# Mutations in a minibinder against an autoinducer-binding domain-containing protein

The target is an autoinducer-binding domain-containing protein from Hyphomicrobiales.

Target sequence: MDGLNLGQWRRDPISLVGSNFAGGIGPADFNKLGVTRRFRMQRVFQSFVDGLVASDNAESLRAVLADAGAALDLSCFAYLSMPLSVGDAPTLISTYPVKWTDRYLRERYERIDPVIVDALATPEPFEWGQEFPAKRLSKLQCSLLDEAAQFGIRCGFTVPIHDARGTIAAVTFAADQRRPKFRHCIEQHRHVLQLMAMYFHAHARRRLSGNRVIDGIVLSPRELECLEWAARGKSAWEIGRLLNISRRTAAFHLDNAKAKFGVRTICQAVAKLAAAKSTTE

Starting minibinder sequence: MITEEEKSEKGFQVLYEFAVKYEEVQERYRQSGGSKSKREYYEASEKLAIEAVDKFLKISKEK

All structures and outcomes below come from computation, and none is measured experimentally.

1. The binder is mutated from L to E at position 15, Y to F at 42, E to L at 43 and A to L at 52. Predicted affinity is much lower, and the variant cannot be placed reliably. In the parent sequence, L15 lies against target F30, M41 and F45, a nonpolar patch that probably suits a carboxylate poorly.

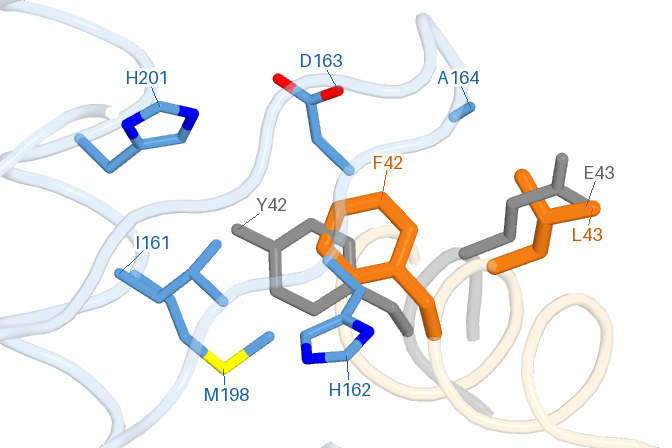
Binder mutations Y to F at 42 and E to L at 43 near target I161 to A164 and M198, with old side chains gray, new ones orange and target residues blue. Only one of the repeated predictions is pictured each time, with dashes for its possible hydrogen bonds; the discussion ignores those that don't recur across predictions.

2. With Y to D at position 16, Y to F at 29, R to V at 30 and L to H at 57, the modelled interface deteriorates sharply. D16 gives up the tyrosine's contacts with target P27, F30 and N31, and V30 cannot keep the salt bridge to target E124. The binder shifts, and its E23 loses a hydrogen bond to target H191.

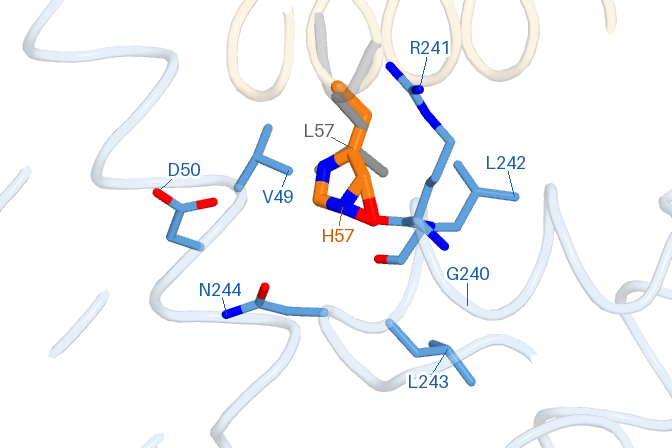
L to H at binder position 57, with target V49 and D50.

3. Mutating F to Q at position 12, V to W at 20, E to V at 43 and S to V at 45 leaves predicted affinity about unchanged. Q12 trades target F30 and R38 for F39, W20 finds no lasting partner, and V45 still meets target M198. A new hydrogen bond from binder Q26 to target E124 may offset the losses.

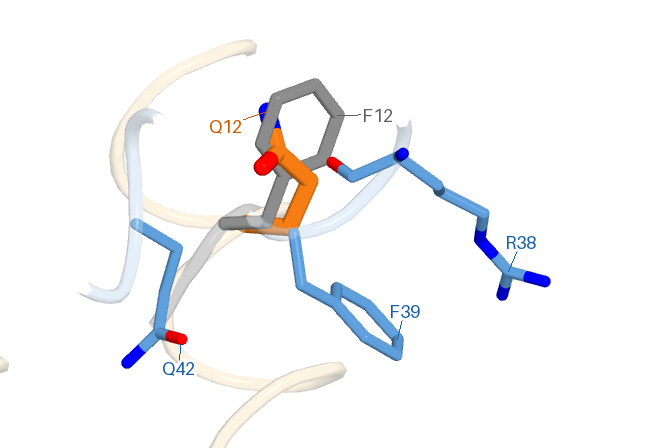
F to Q at binder position 12, with target R38, F39 and Q42.

4. A variant with S to R at position 8, F to Q at 12, Y to E at 16 and F to W at 56 comes out level in the prediction. Q12 and W56 gain hydrogen bonds to target Q42 and Q46, respectively, while E16 leaves the interface. The tyrosine at 16 thus appears dispensable in this combination.

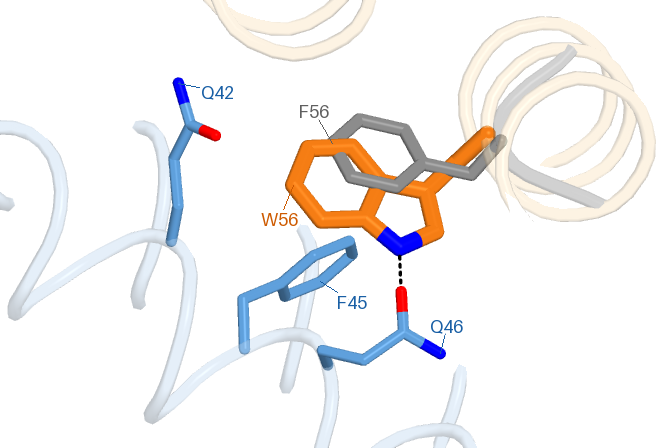
F to W at binder position 56, with target Q42, F45 and Q46.

5. Combining L to F at position 15, K to E at 38, R to K at 39 and Y to W at 42 gives much lower predicted affinity. F15 reaches further, to target V192 and L195, but E38 and K39 lose hydrogen bonds to the target backbone at L120, A121 and A164. W42 abandons target I161, D163 and M198, suggesting that the larger ring fits poorly.

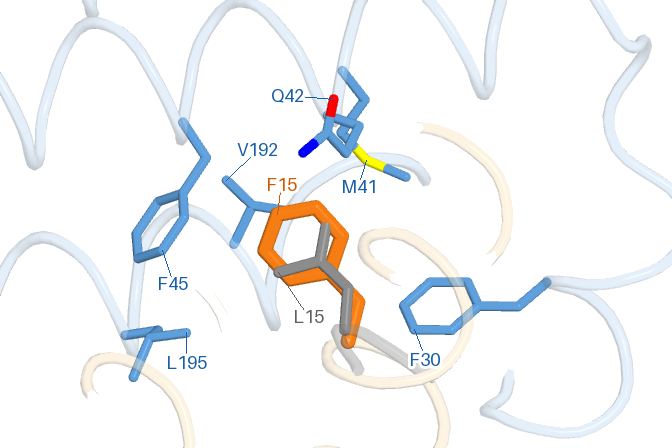
L to F at binder position 15, with target M41, F45, V192 and L195.

6. The mutations S to Q at position 8, Y to K at 41, Y to T at 42 and A to L at 49 put the variant far behind in the prediction, with no dependable binding mode. The parent's tyrosines cover target P123, I161 to D163 and M198. Removing both rings may be costly, as may enlarging A49 directly against target M198.

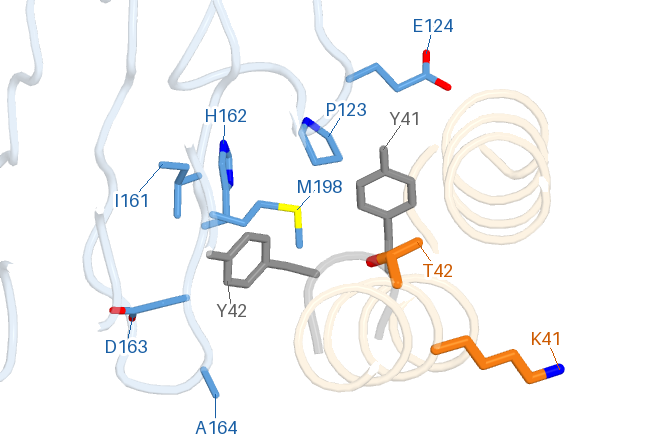
Y to T at binder position 42 and Y to K at 41, overlaid on the parent's pose near target P123, H162 and M198.

7. After L to G at position 15, F to L at 18, Y to F at 22 and E to F at 23, predicted affinity is far lower and the binder's placement is uncertain. Glycine removes a hydrophobic side chain and tends to destabilize helices, while F23 cannot reproduce the glutamate's hydrogen bond to target H191. Either could contribute.

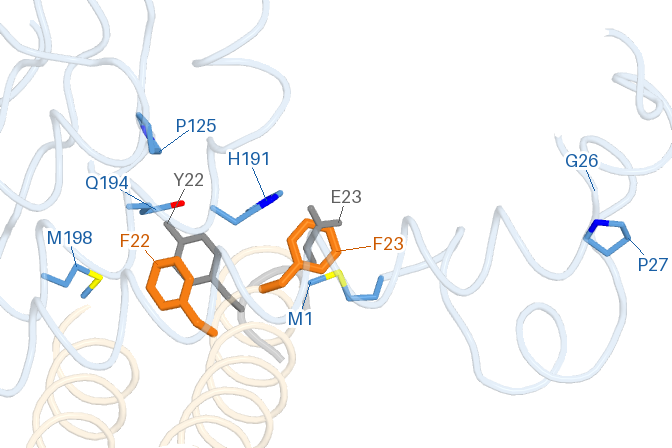
E to F at binder position 23 and Y to F at 22, near target P27, H191 and Q194.

8. With Q to Y at position 26, Y to D at 29, K to E at 38 and Y to R at 41, the modelled interface deteriorates greatly. D29 and R41 lose hold of target P123, although Y26 now touches it and E38 keeps only that contact. Binder E23 also leaves target H191. New salt bridges to target R190 and R205 apparently fail to compensate.

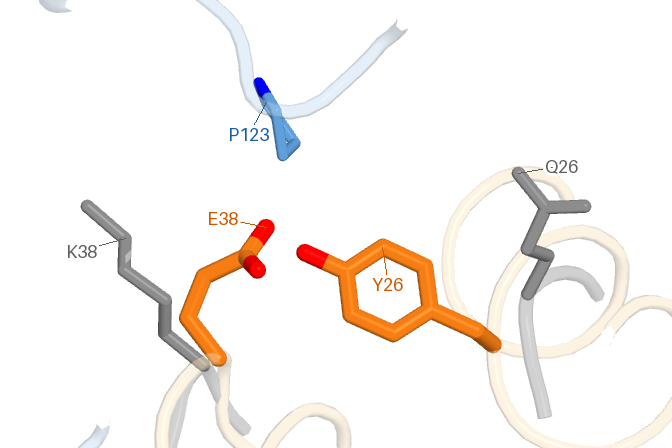
K to E at binder position 38 and Q to Y at 26, with target P123.

9. Mutating F to Q at position 12, Q to K at 26, K to F at 38 and F to W at 56 gives higher predicted affinity, and this variant becomes the parent sequence. F38 replaces the lysine's backbone hydrogen bonds with ring packing across target A121, T122, P123 and H162. K26 lies against the acidic target E124, W56 hydrogen-bonds to target Q46, and binder E46 gains a salt bridge to target R205. Since Q12 and W56 brought no net gain in variant 4, F38 and K26 are plausible contributors, though neither is tested alone.

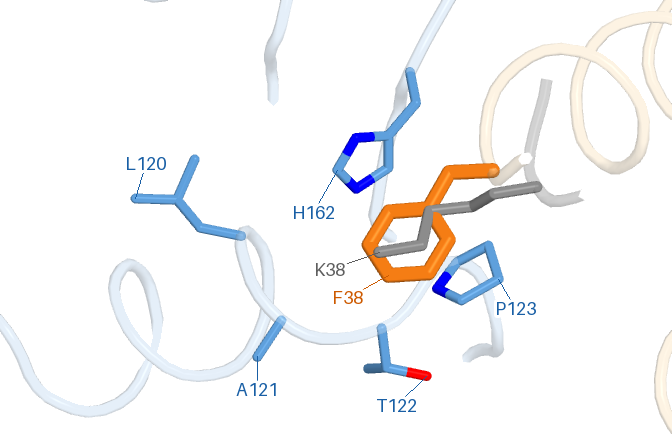
K to F at binder position 38, with target L120 to P123 and H162.

10. A variant with Q to M at position 12, L to Y at 15, E to S at 23 and R to Y at 30 falls far behind its parent in the prediction. Y15 moves from target F45 to H191 and V192, possibly because its hydroxyl resists burial. S23 no longer reaches target H191, and Y30 turns the salt bridge with target E124 into a hydrogen bond.

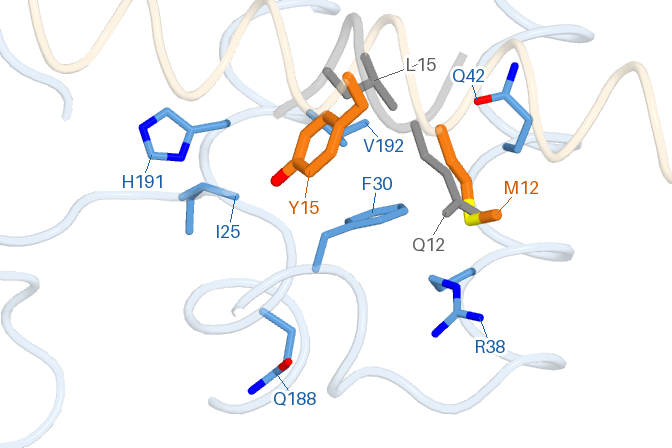
L to Y at binder position 15 and Q to M at 12, with target F30, R38, H191 and V192.

11. With Y to D at position 22, E to S at 27, V to A at 53 and W to D at 56, predicted affinity stays much the same, and the parent is kept. D22 and D56 preserve hydrogen bonds to target Q194 and Q46, respectively, and A53 still touches target Y199. These retained contacts may explain why losing two large rings is tolerated.

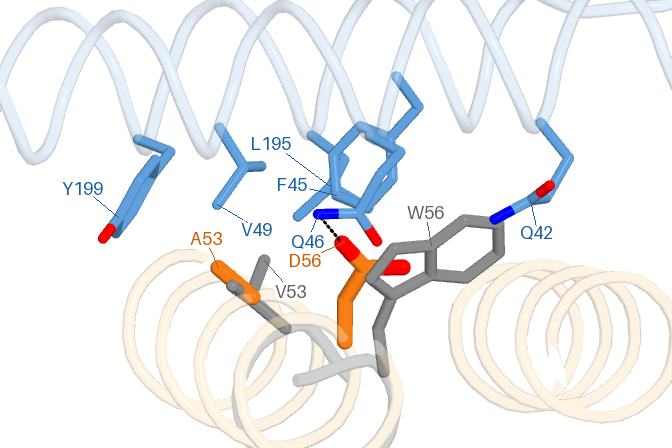
W to D at binder position 56 and V to A at 53, with target F45, Q46, V49 and Y199.

12. Introducing L to R at position 15, K to Y at 26, E to L at 27 and A to R at 52 makes predicted affinity far lower, and no credible pose emerges. The arginines replace nonpolar residues facing target F45 and L195, where burying a charge is probably unfavorable. Y26 also removes the positive charge beside target E124.

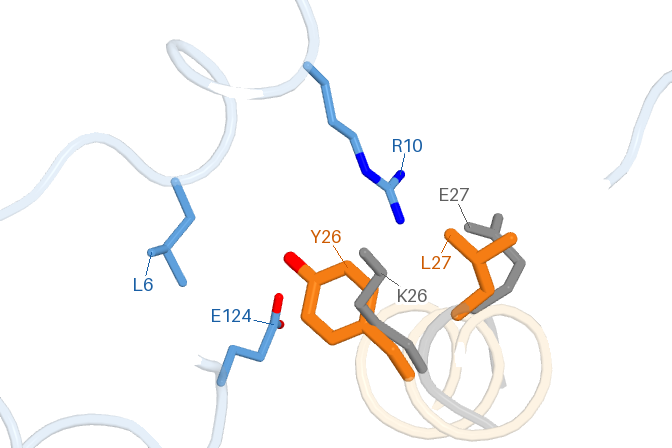
K to Y at binder position 26 and E to L at 27, overlaid on the parent's pose with target L6, R10 and E124.

13. With S to Q at position 8, L to F at 15, S to K at 45 and S to M at 60, the modelled interface improves, and the variant becomes the parent sequence. Where L15 touched only target F45, F15 also reaches Q42, V192 and L195. K45 keeps its contact with target M198 and adds a hydrogen bond to the P123 backbone and a salt bridge to E124. Binder K26 also pairs with target E124, as R30 lets go. Q8 touches target F39, and M60 meets target Q46. The credit cannot be divided, but the result suggests that the setbacks in variants 5 and 6 arose from mutations other than F15 and Q8.

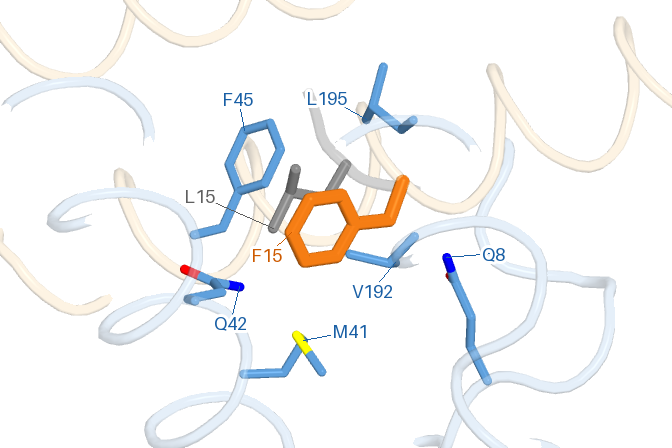
L to F at binder position 15, with target Q42, F45, V192 and L195.

14. The mutations Q to T at position 12, K to D at 26, R to H at 39 and E to W at 46 leave the variant behind in the prediction. T12 and H39 behave much like their predecessors, but D26 and W46 forfeit salt bridges to target E124 and R205. Packing of W46 against target M198, Y199 and A202, and a restored bridge from binder R30 to target E124, seem insufficient to repay this.

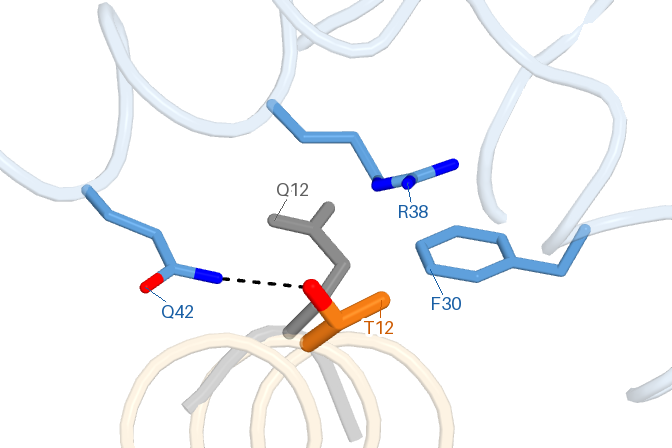
Q to T at binder position 12, with target F30, R38 and Q42.

The best design is variant 13, which also carries the mutations of variant 9. Its interface is modelled with confidence, and its predicted affinity is far higher than that of the starting sequence.

Final sequence: MITEEEKQEKGQQVFYEFAVKYEEVKERYRQSGGSKSFREYYEAKEKLAIEAVDKWLKIMKEK

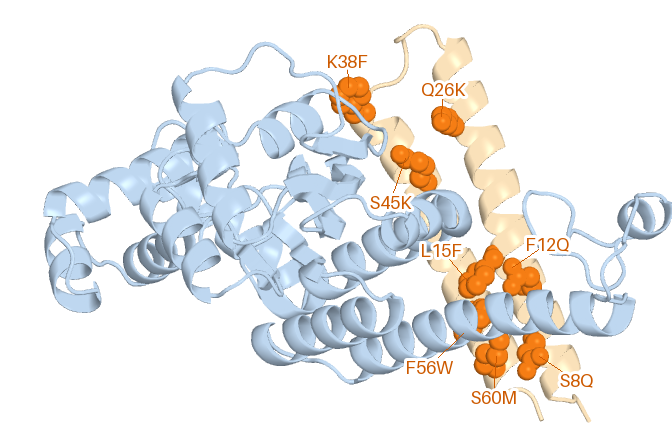
The final complex, with the target pale blue, the binder pale orange and side chains that differ from the start as orange spheres.

For this target, the predictions favor a nonpolar core bordered by complementary polar contacts, although every preference is inferred from grouped mutations. Binder position 15 suits leucine or phenylalanine against target F45, with phenylalanine extending to V192 and L195. Binder F18, A49, A52 and V53 cover the neighboring target L195, M198 and Y199. Rings at binder positions 29, 38, 41 and 42 cover target A121 to P123 and I161 to D163, with phenylalanine favored at 38 and tyrosine at 42.

At the margins, the predictions favor lysines at binder positions 26 and 45 for target E124, and glutamates at 23 and 46 for target H191 and R205. Binder positions 12, 22 and 56 are more tolerant, accepting varied side chains that hydrogen-bond to target Q42, Q194 and Q46, respectively. The changes to avoid, each seen only in variants that fall behind in the prediction, are charge, glycine or tyrosine at binder position 15, bulk at 49 or 52, an acidic residue at 26 or 38, and replacement of E23 or Y42.